The site on the acyl-CoA thioester hydrolase YbgC from Acetobacteraceae poses a problem of mixed chemistry. Arginines and aspartates lie among small residues, prolines and a tyrosine, so an antibody Fv meets both signs of charge as well as nonpolar surface. All structures and binding outcomes described here were computed rather than measured.

Target sequence: MEHKIDFRIYYEDTDAGGVVYHARYLALAERARTEAIRAQGQAASDLLADYGLAFVVRHAAMDYRAPLRLDDIVCVTTRMTELGAASCRLVQDFHRVGADEAGADCGTLDVRLACIRAGDGRAARFPPRWRDLLRALVA

Starting Fv: VH: QVQLVQSGAEVKKPGASVKVSCKASGYTFTKRNLHWVRQAPGQGLEWMGRIYPDAGAAKYAPRLQDRVTMTRDTSTSTVYMELSSLRSEDTAVYYCARFTINSKDNYWGQGTTVTVSS VL: DVVMTQSPLSLPVTLGQPASISCKSSQSLENDDGEAILHWFQQRPGQSPRRLIYKVSNRSSGVPDRFSGSGSGTDFTLKISRVEAEDVGVYYCMQGWYLPDTFGQGTRLEIK

A model of the two together, with the target as the first chain:
């Protein structure tokens, strides 16, 4: 199931040119992924606390198509496109709320995450309950 | 101190619904899953499901998922379990409980007796 | 569903003697690192259950050190080193690794 969340753009998100700084998209995307997991009944910290495991970003590819500016509202959608035993791939779309159809698409993030052991950084399998949680996000 | 206080005993007819409450105190209500477990007379424990109060997200035992609904009210720190289409086999003591995978915490409500009489 | 099978179902024990309860699961409950989500609960007569042991071997708050848990894979054991009168009750294992959570059938511990 695709997850959606809205963010307002604040001063801290923008650069001197008045648009969202390119790296801030990755931060908003991470918040969106965290809330997608929370909507399935898990806090972001539970993976570490319960299993000693963590997500890490292995690859991120961002396509920027239209700017976001101070006070804009962006809808970030999150869907899982691949789910492996120790890794997953997500697509996150950025859509400006209130724009016409032609101007609404602000960009897309293609992100690959790996599950690792927090103590030594080696790859680890998702616990079954976490794999089931992530499966709920498969489009 | 952590407390889980459940609503009182219920007597219902077959086909009716029952809604049991569990009021939590002594901790941050939204940060912990609450489980529902029932025990028929003379029988063992049966896990019914759990709810994560922050998001209101619940997971149910497959045997019950068509008849059970778990909800919460964050303003009163209360979780609810509603069981519909009651049968005589649903006669049991219903417990809410807080325990986590990796924690010393071990808290159970006092139990709520639900009797389904024909 | 993962089936949890306890033995024995009835366990008469002399005060002061050890007791041992076995719990077997129909599937492995552990990951590659040997961590398993297997809990033990106690229900004294007329009381709500309480968790004694979490994640195989960790004692919950307020649980005496005479209770210990062990095991791996599909085979788990709860031990009481010296049974006391307040230990009378029914003991359940529960797995929390796969949905749904499932309990064993229970072991009634009695003083003979």
């Amino acid at each position: 199931m695709e997850h959606k969340i809205d963010f307002r753009i604040y001063y801290e998100d923008t650069d001197a040119g008045g648009v969202v700084y390119h790296a801030r998209y990755l931060a908003l995307a991470e918040r969106a992924r965290t809330e997608a997991i929370r909507a399935q009944g898990q806090a972001a910290s539970d993976l570490l606390a319960d299993y000693g495991l963590a997500f890490v970003v292995r690859h991120a590819a961002m396509d920027y198509r239209a700017p976001l500016r101070l006070d804009d509202i962006v809808c970030v959608t999150t869907r899982m496109t691949e789910l492996g035993a120790a890794s997953c791939r997500l697509v996150q779309d950025f859509h400006r709320v209130g724009a016409d159809e032609a101007g609404a698409d602000c960009g897309t993030l293609d992100v690959r995450l790996a599950c690792i052991r927090a103590g030594d950084g080696r790859a680890a399998r998702f616990p079954p309950r976490w794999r089931d949680l992530l499966r709920a996000l498969v489009a | 101190q952590v407390q889980l206080v459940q609503s009182g005993a219920e007597v219902k007819k077959p086909g009716a619904s029952v809604k049991v409450s569990c009021k939590a105190s002594g901790y941050t209500f939204t940060k912990r899953n609450l489980h529902w477990v029932r025990q028929a007379p003379g029988q063992g424990l049966e896990w019914m499901g759990r709810i994560y109060p922050d998001a209101g997200a619940a997971k149910y035992a497959p045997r019950l998922q068509d008849r059970v609904t778990m909800t919460r009210d964050t303003s009163t720190s209360t979780v609810y379990m509603e069981l519909s289409s009651l049968r005589s086999e649903d006669t049991a003591v219903y417990y809410c409980a807080r325990f986590t995978i990796n924690s010393k915490d071990n808290y159970w409500g006092q139990g709520t007796t639900v009797t389904v009489s024909s | 569903d993962v089936v949890m099978t306890q033995s024995p179902l009835s366990l008469p024990v002399t005060l002061g003697q050890p007791a041992s309860i076995s719990c077997k699961s129909s599937q492995s409950l552990e990951n590659d690192d040997g961590e398993a989500i297997l809990h033990w609960f106690q229900q004294r007569p007329g009381q709500s259950p309480r968790r004694l042991i979490y994640k195989v071997s960790n004692r919950s708050s307020g649980v005496p050190d005479r209770f210990s848990g062990s095991g791996s894979g599909t085979d788990f054991t709860l031990k009481i080193s010296r049974v006391e009168a307040e230990d009378v009750g029914v003991y359940y294992c529960m797995q929390g690794w796969y949905l749904p959570d499932t309990f064993g059938q229970g072991t009634r511990l009695e003083i003979k």

Numbering runs sequentially along each chain.

## Candidate 1: heavy-chain Y52W

Heavy-chain Y52W rendered the binder far less potent in predicted binding. The CDR-H2 tyrosine had rested against target loop residues G41 and Q42, whereas the variant could not be placed reliably. The larger indole may not have fitted against this loop.

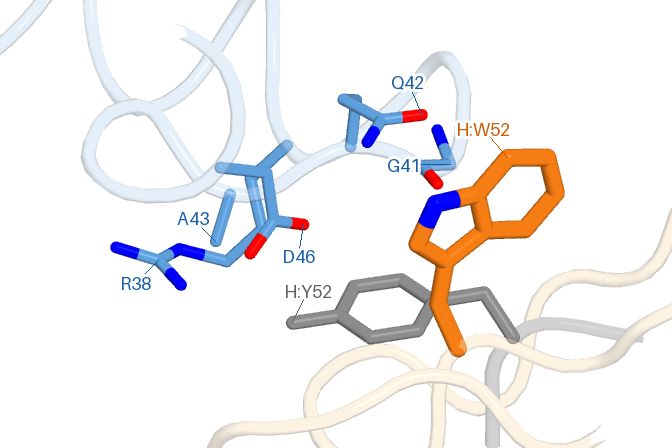
Heavy-chain Y52W near target G41, Q42 and A43, with the old side chain gray, the new one orange and target residues blue. Dashes in these pictures mark polar contacts in a single prediction; the text follows the consensus of the predictions, so the two can differ.

## Candidate 2: heavy-chain A55D

For heavy-chain A55D, the computed verdict was a severely impaired binder. This CDR-H2 alanine had touched target R38. Although aspartate can pair with arginine, no dependable complex emerged, perhaps because a second carboxylate was poorly accommodated beside heavy-chain D54.

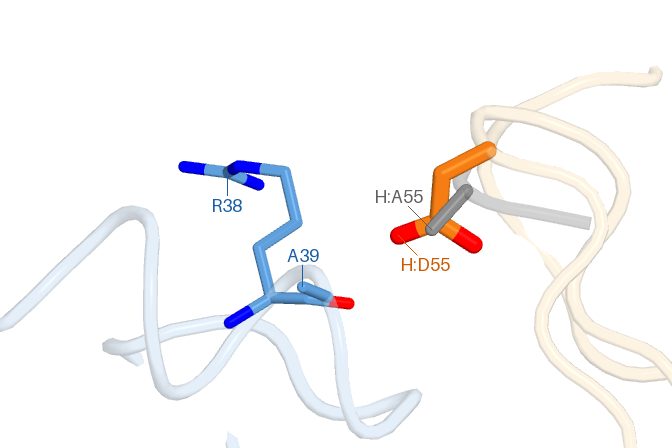
Heavy-chain A55D laid onto the parent pose, with target R38 and A39.

## Candidate 3: light-chain Y98M

Introduced into the parent sequence, light-chain Y98M produced no net change in predicted binding and was not kept. Both residues at this CDR-L3 position lay against target P128 and hydrogen-bonded through their backbone to target R129, suggesting that the aromatic ring was dispensable.

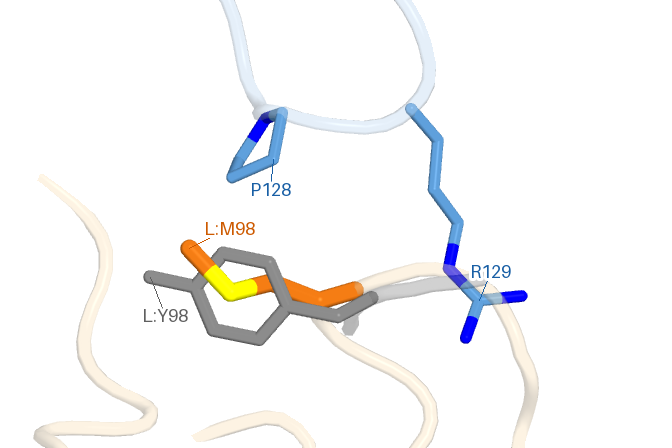
Light-chain Y98M beside target P128 and R129.

## Candidate 4: heavy-chain I101Y

Modelled binding for heavy-chain I101Y showed a large loss relative to the parent sequence. The CDR-H3 isoleucine had leaned on D50 in a target helix, while the variant's placement was uncertain. A long, rigid ring may have been the wrong shape there.

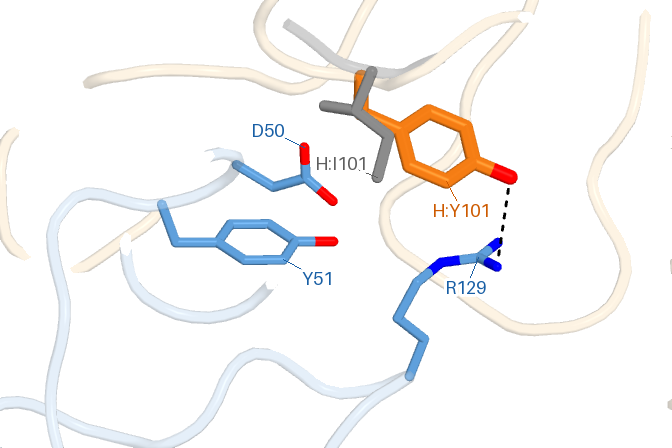
Heavy-chain I101Y with target D50, Y51 and R129.

## Candidate 5: heavy-chain N102H

The heavy-chain N102H form was predicted to grip the target far less tightly. The CDR-H3 asparagine had hydrogen-bonded to the backbone of target A49. Histidine gave no trustworthy arrangement, possibly because its ring could not reproduce the amide's geometry.

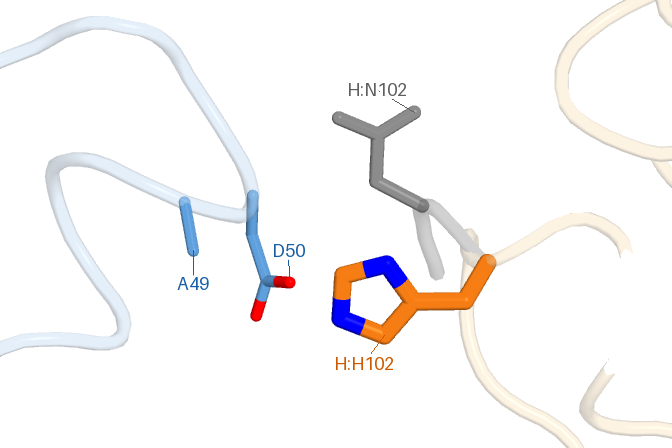
Heavy-chain N102H laid onto the parent pose, with target A49 and D50.

## Candidate 6: light-chain D101N

Light-chain D101N was judged strongly detrimental to predicted binding. The CDR-L3 aspartate had formed a salt bridge with target R129, and the variant had no well-defined bound position. Since asparagine is similar in size but neutral, the lost charge was the likely cause.

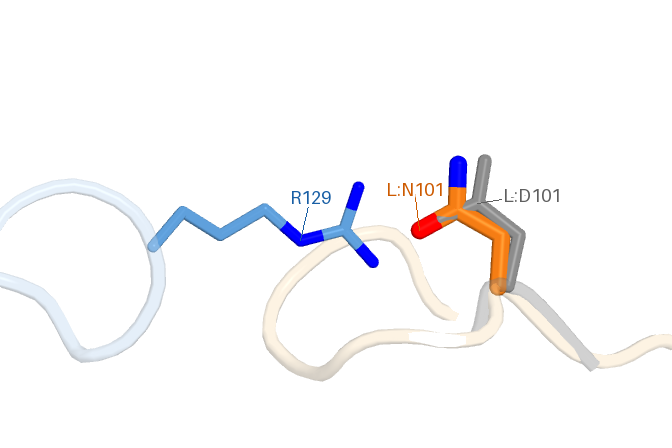
Light-chain D101N laid onto the parent pose, with target R129.

## Candidate 7: heavy-chain D54H

Heavy-chain D54H was predicted to render the binder less potent. The CDR-H2 aspartate had made a salt bridge with target R38, which histidine cannot supply. That probably explained the decline, though the variant's own contacts remained uncertain.

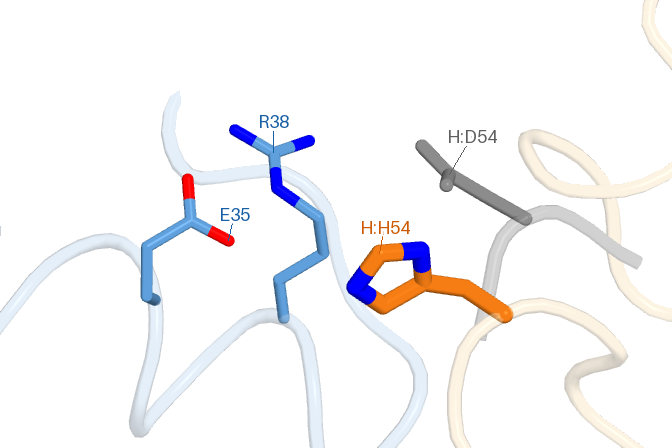
Heavy-chain D54H near target E35 and R38.

## Candidate 8: light-chain W97V

The computed verdict on light-chain W97V was an equivalent binder, and tryptophan stayed. In CDR-L3 it had contacted target Y51, P127 and P128. Valine kept only the P128 contact and the backbone hydrogen bond to target R129, so the indole's wider reach apparently added little.

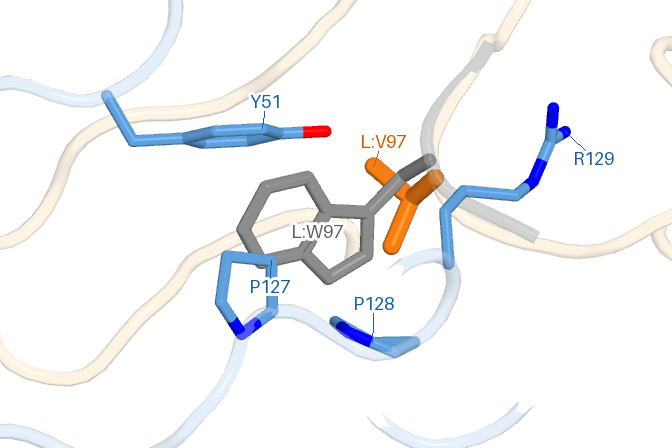
Light-chain W97V with target Y51, P127, P128 and R129.

## Candidate 9: light-chain W97I

Placed in the parent sequence, light-chain W97I produced a large loss in predicted binding. No reliable interface replaced the tryptophan's contacts with target Y51, P127, P128 and R129. The contacts did not explain why isoleucine fared so much worse than the closely related valine.

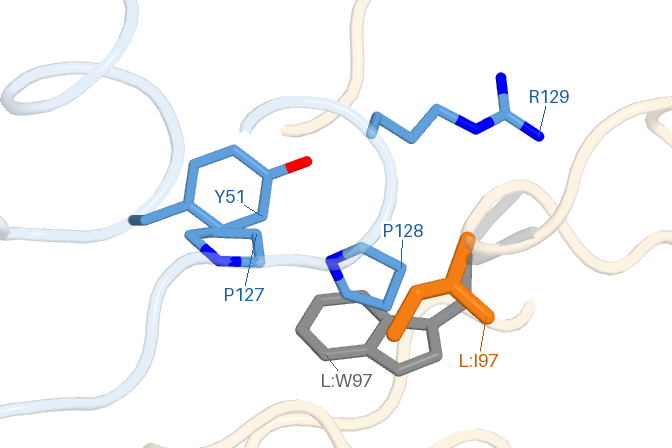
Light-chain W97I laid onto the parent pose, with target Y51, P127, P128 and R129.

## Candidate 10: heavy-chain Y52F

For heavy-chain Y52F, modelled binding showed a gain over the parent sequence. Phenylalanine preserved the contacts with target G41 and Q42 and added A43. Without the hydroxyl, the ring may have settled better against the loop in this background. The replacement was carried forward.

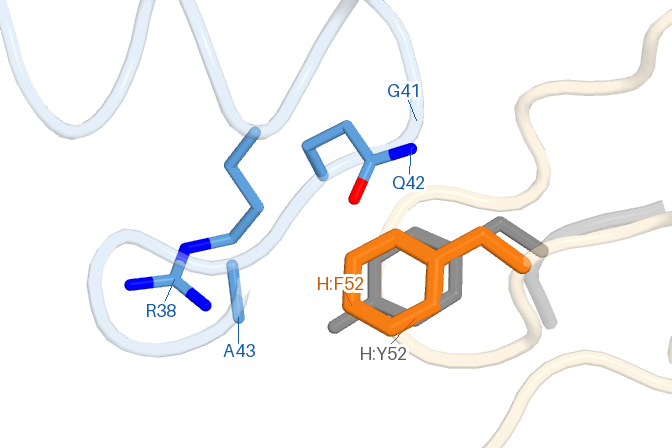
Heavy-chain Y52F with target R38, G41, Q42 and A43.

## Candidate 11: heavy-chain D54L

The heavy-chain D54L form was expected to hold the target much less tightly. Aspartate had both pressed against target R38 and paired with its charge, while leucine yielded no credible complex. Together with the histidine result, this pointed to a need for the carboxylate.

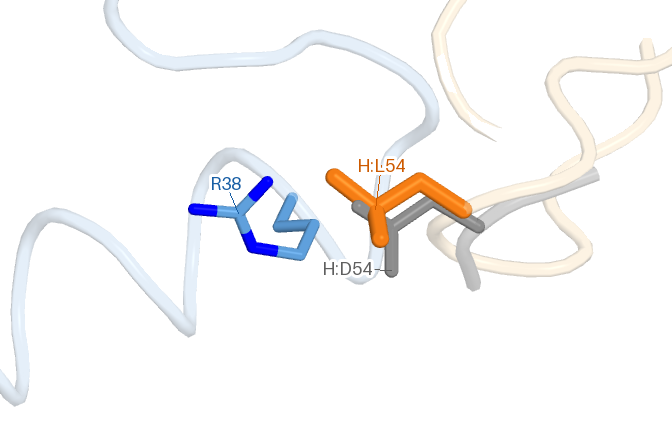
Heavy-chain D54L laid onto the parent pose, with target R38.

## Candidate 12: heavy-chain R50K

Heavy-chain R50K was judged inconsequential for predicted binding and was not adopted. The CDR-H2 arginine had only grazed target Q40, G41 and Q42. Lysine put its positive charge near target R129, a potentially repulsive arrangement that carried no evident net cost.

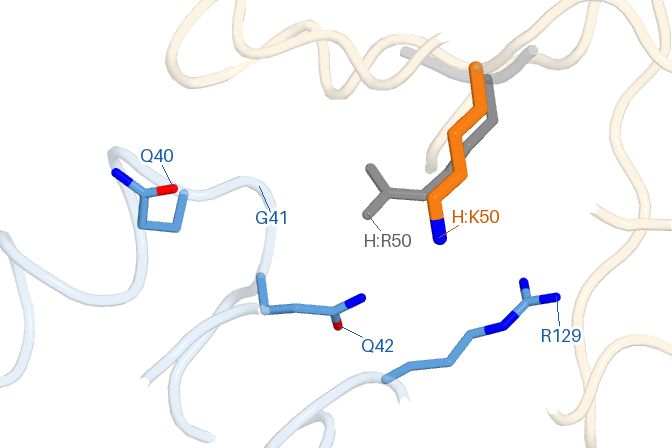
Heavy-chain R50K with target Q40, G41, Q42 and R129.

## Candidate 13: heavy-chain I101M

Heavy-chain I101M left the binder far less potent in the predictions. Isoleucine had sat against target D50 and Y51, and the methionine variant could not be positioned with confidence. With both a flexible chain and an aromatic ring disfavored, this spot seemed to prefer isoleucine's compact, branched shape.

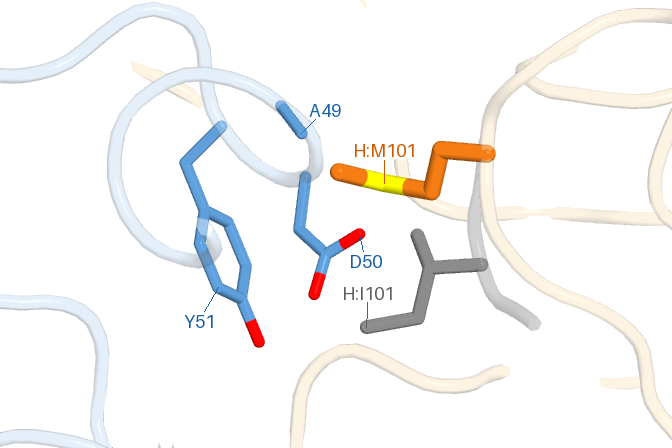
Heavy-chain I101M near target A49, D50 and Y51.

## Candidate 14: heavy-chain T100R

Heavy-chain T100R received a computed verdict of improved binder. The CDR-H3 threonine had made no lasting target contact, whereas arginine formed salt bridges with target D46 and D50, a helical turn apart. Its reach and charge plausibly suited this acidic pair. Light-chain D32 also gained packing against target R125. The replacement joined Y52F in the parent sequence.

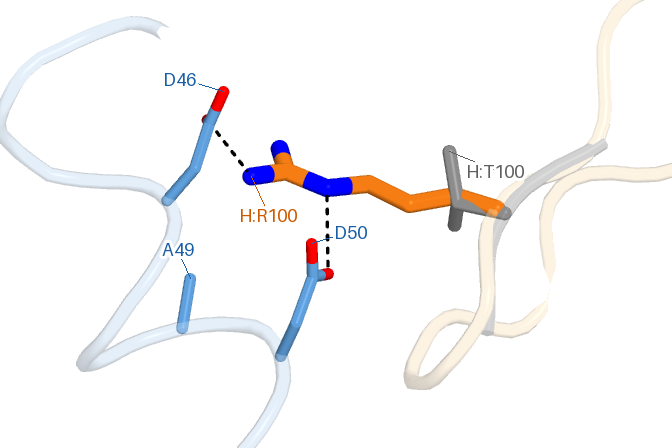
Heavy-chain T100R with target D46, A49 and D50.

## Candidate 15: light-chain G34V

Added to the parent sequence, light-chain G34V produced a gain in predicted binding and was kept. The CDR-L1 glycine had lacked a steady partner, while valine laid its nonpolar side chain against target Y51.

Nearby, light-chain D33 gained contact with target A124 and a hydrogen bond to the target R125 backbone. Light-chain D32 lost its own bond to that backbone and its packing against R125, and light-chain W97 lost contact with target Y51. The benefit could have come from the valine contact, this rearrangement or both.

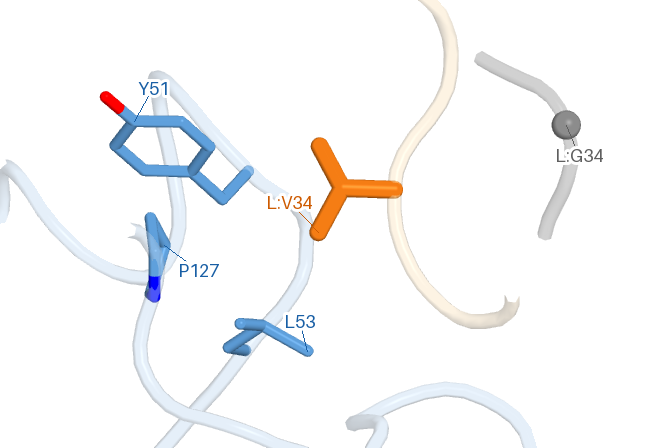
Light-chain G34V with target Y51, L53 and P127, the old binder laid onto the new pose.

## Candidate 16: heavy-chain F52Y

Modelled binding for heavy-chain F52Y was on a par with the parent sequence, so phenylalanine remained. Tyrosine retained contact with target R38, G41 and Q42 but lost A43. Phenylalanine's earlier advantage did not reappear, perhaps because the intervening replacements had made the A43 contact less important.

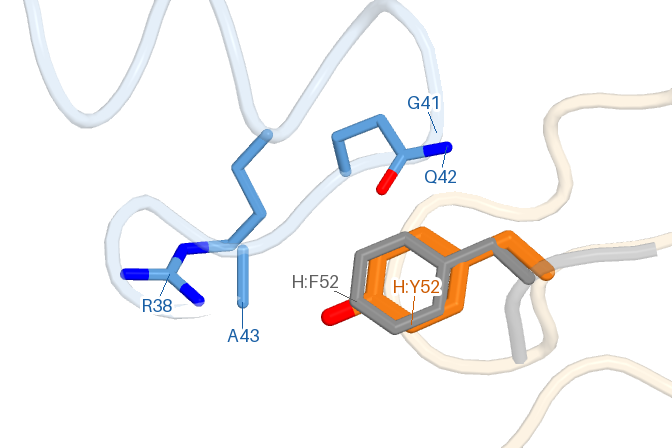
Heavy-chain F52Y with target R38, G41, Q42 and A43.

## Candidate 17: heavy-chain A55F

The heavy-chain A55F form was predicted to grip the target less tightly and was set aside. Phenylalanine extended alanine's contact with target R38 to A39, but heavy-chain F52 lost touch with target A43. The extra bulk may have shifted CDR-H2, and limited room would also fit the aspartate result.

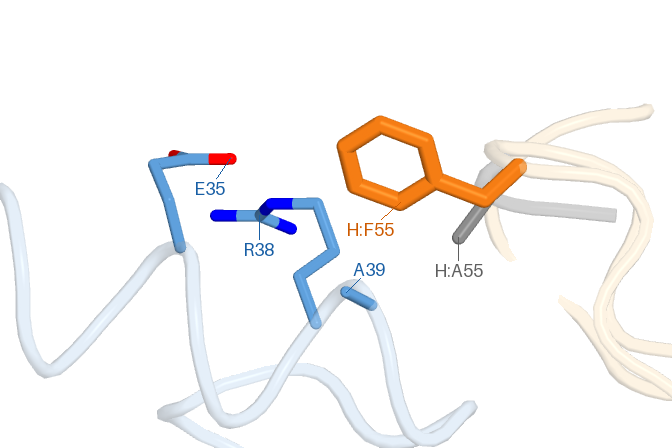
Heavy-chain A55F near target E35, R38 and A39.

## The resulting design and the site's preferences

The best design combined heavy-chain Y52F and T100R with light-chain G34V. Its predicted binding was far better than that of the starting Fv, and its interface was modelled with confidence.

Final Fv: VH: QVQLVQSGAEVKKPGASVKVSCKASGYTFTKRNLHWVRQAPGQGLEWMGRIFPDAGAAKYAPRLQDRVTMTRDTSTSTVYMELSSLRSEDTAVYYCARFRINSKDNYWGQGTTVTVSS VL: DVVMTQSPLSLPVTLGQPASISCKSSQSLENDDVEAILHWFQQRPGQSPRRLIYKVSNRSSGVPDRFSGSGSGTDFTLKISRVEAEDVGVYYCMQGWYLPDTFGQGTRLEIK

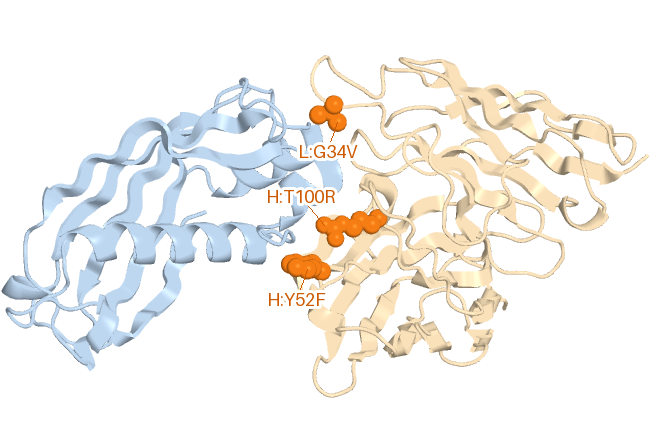
The whole final complex, with the target pale blue, the binder pale orange and side chains that differ from the start as orange spheres.

The predictions favored matching the target's charges at separate points: carboxylates at heavy-chain 54 and light-chain 101 for target R38 and R129, respectively, and arginine at heavy-chain 100 for target D46 and D50. Light-chain D33 also paired with target R117, although it was never varied.

Around target A49, D50 and Y51, they favored branched nonpolar side chains, isoleucine at heavy-chain 101 and valine at light-chain 34, with asparagine at heavy-chain 102 bonding to the target backbone. The target loop from G41 to A43 suited a single aromatic ring at heavy-chain 52, where phenylalanine was at least as good as tyrosine. Heavy-chain 55, against target R38, did best as a small alanine.

There was some latitude where CDR-L3 met target P128: light-chain 98 accepted methionine, and light-chain 97 accepted valine, though not isoleucine. Heavy-chain 50 tolerated lysine. The changes to avoid, as predicted, were removing either tested carboxylate, exchanging heavy-chain I101 for a longer or aromatic residue, and adding bulk such as tryptophan at heavy-chain 52, aspartate or phenylalanine at heavy-chain 55, or histidine at heavy-chain 102.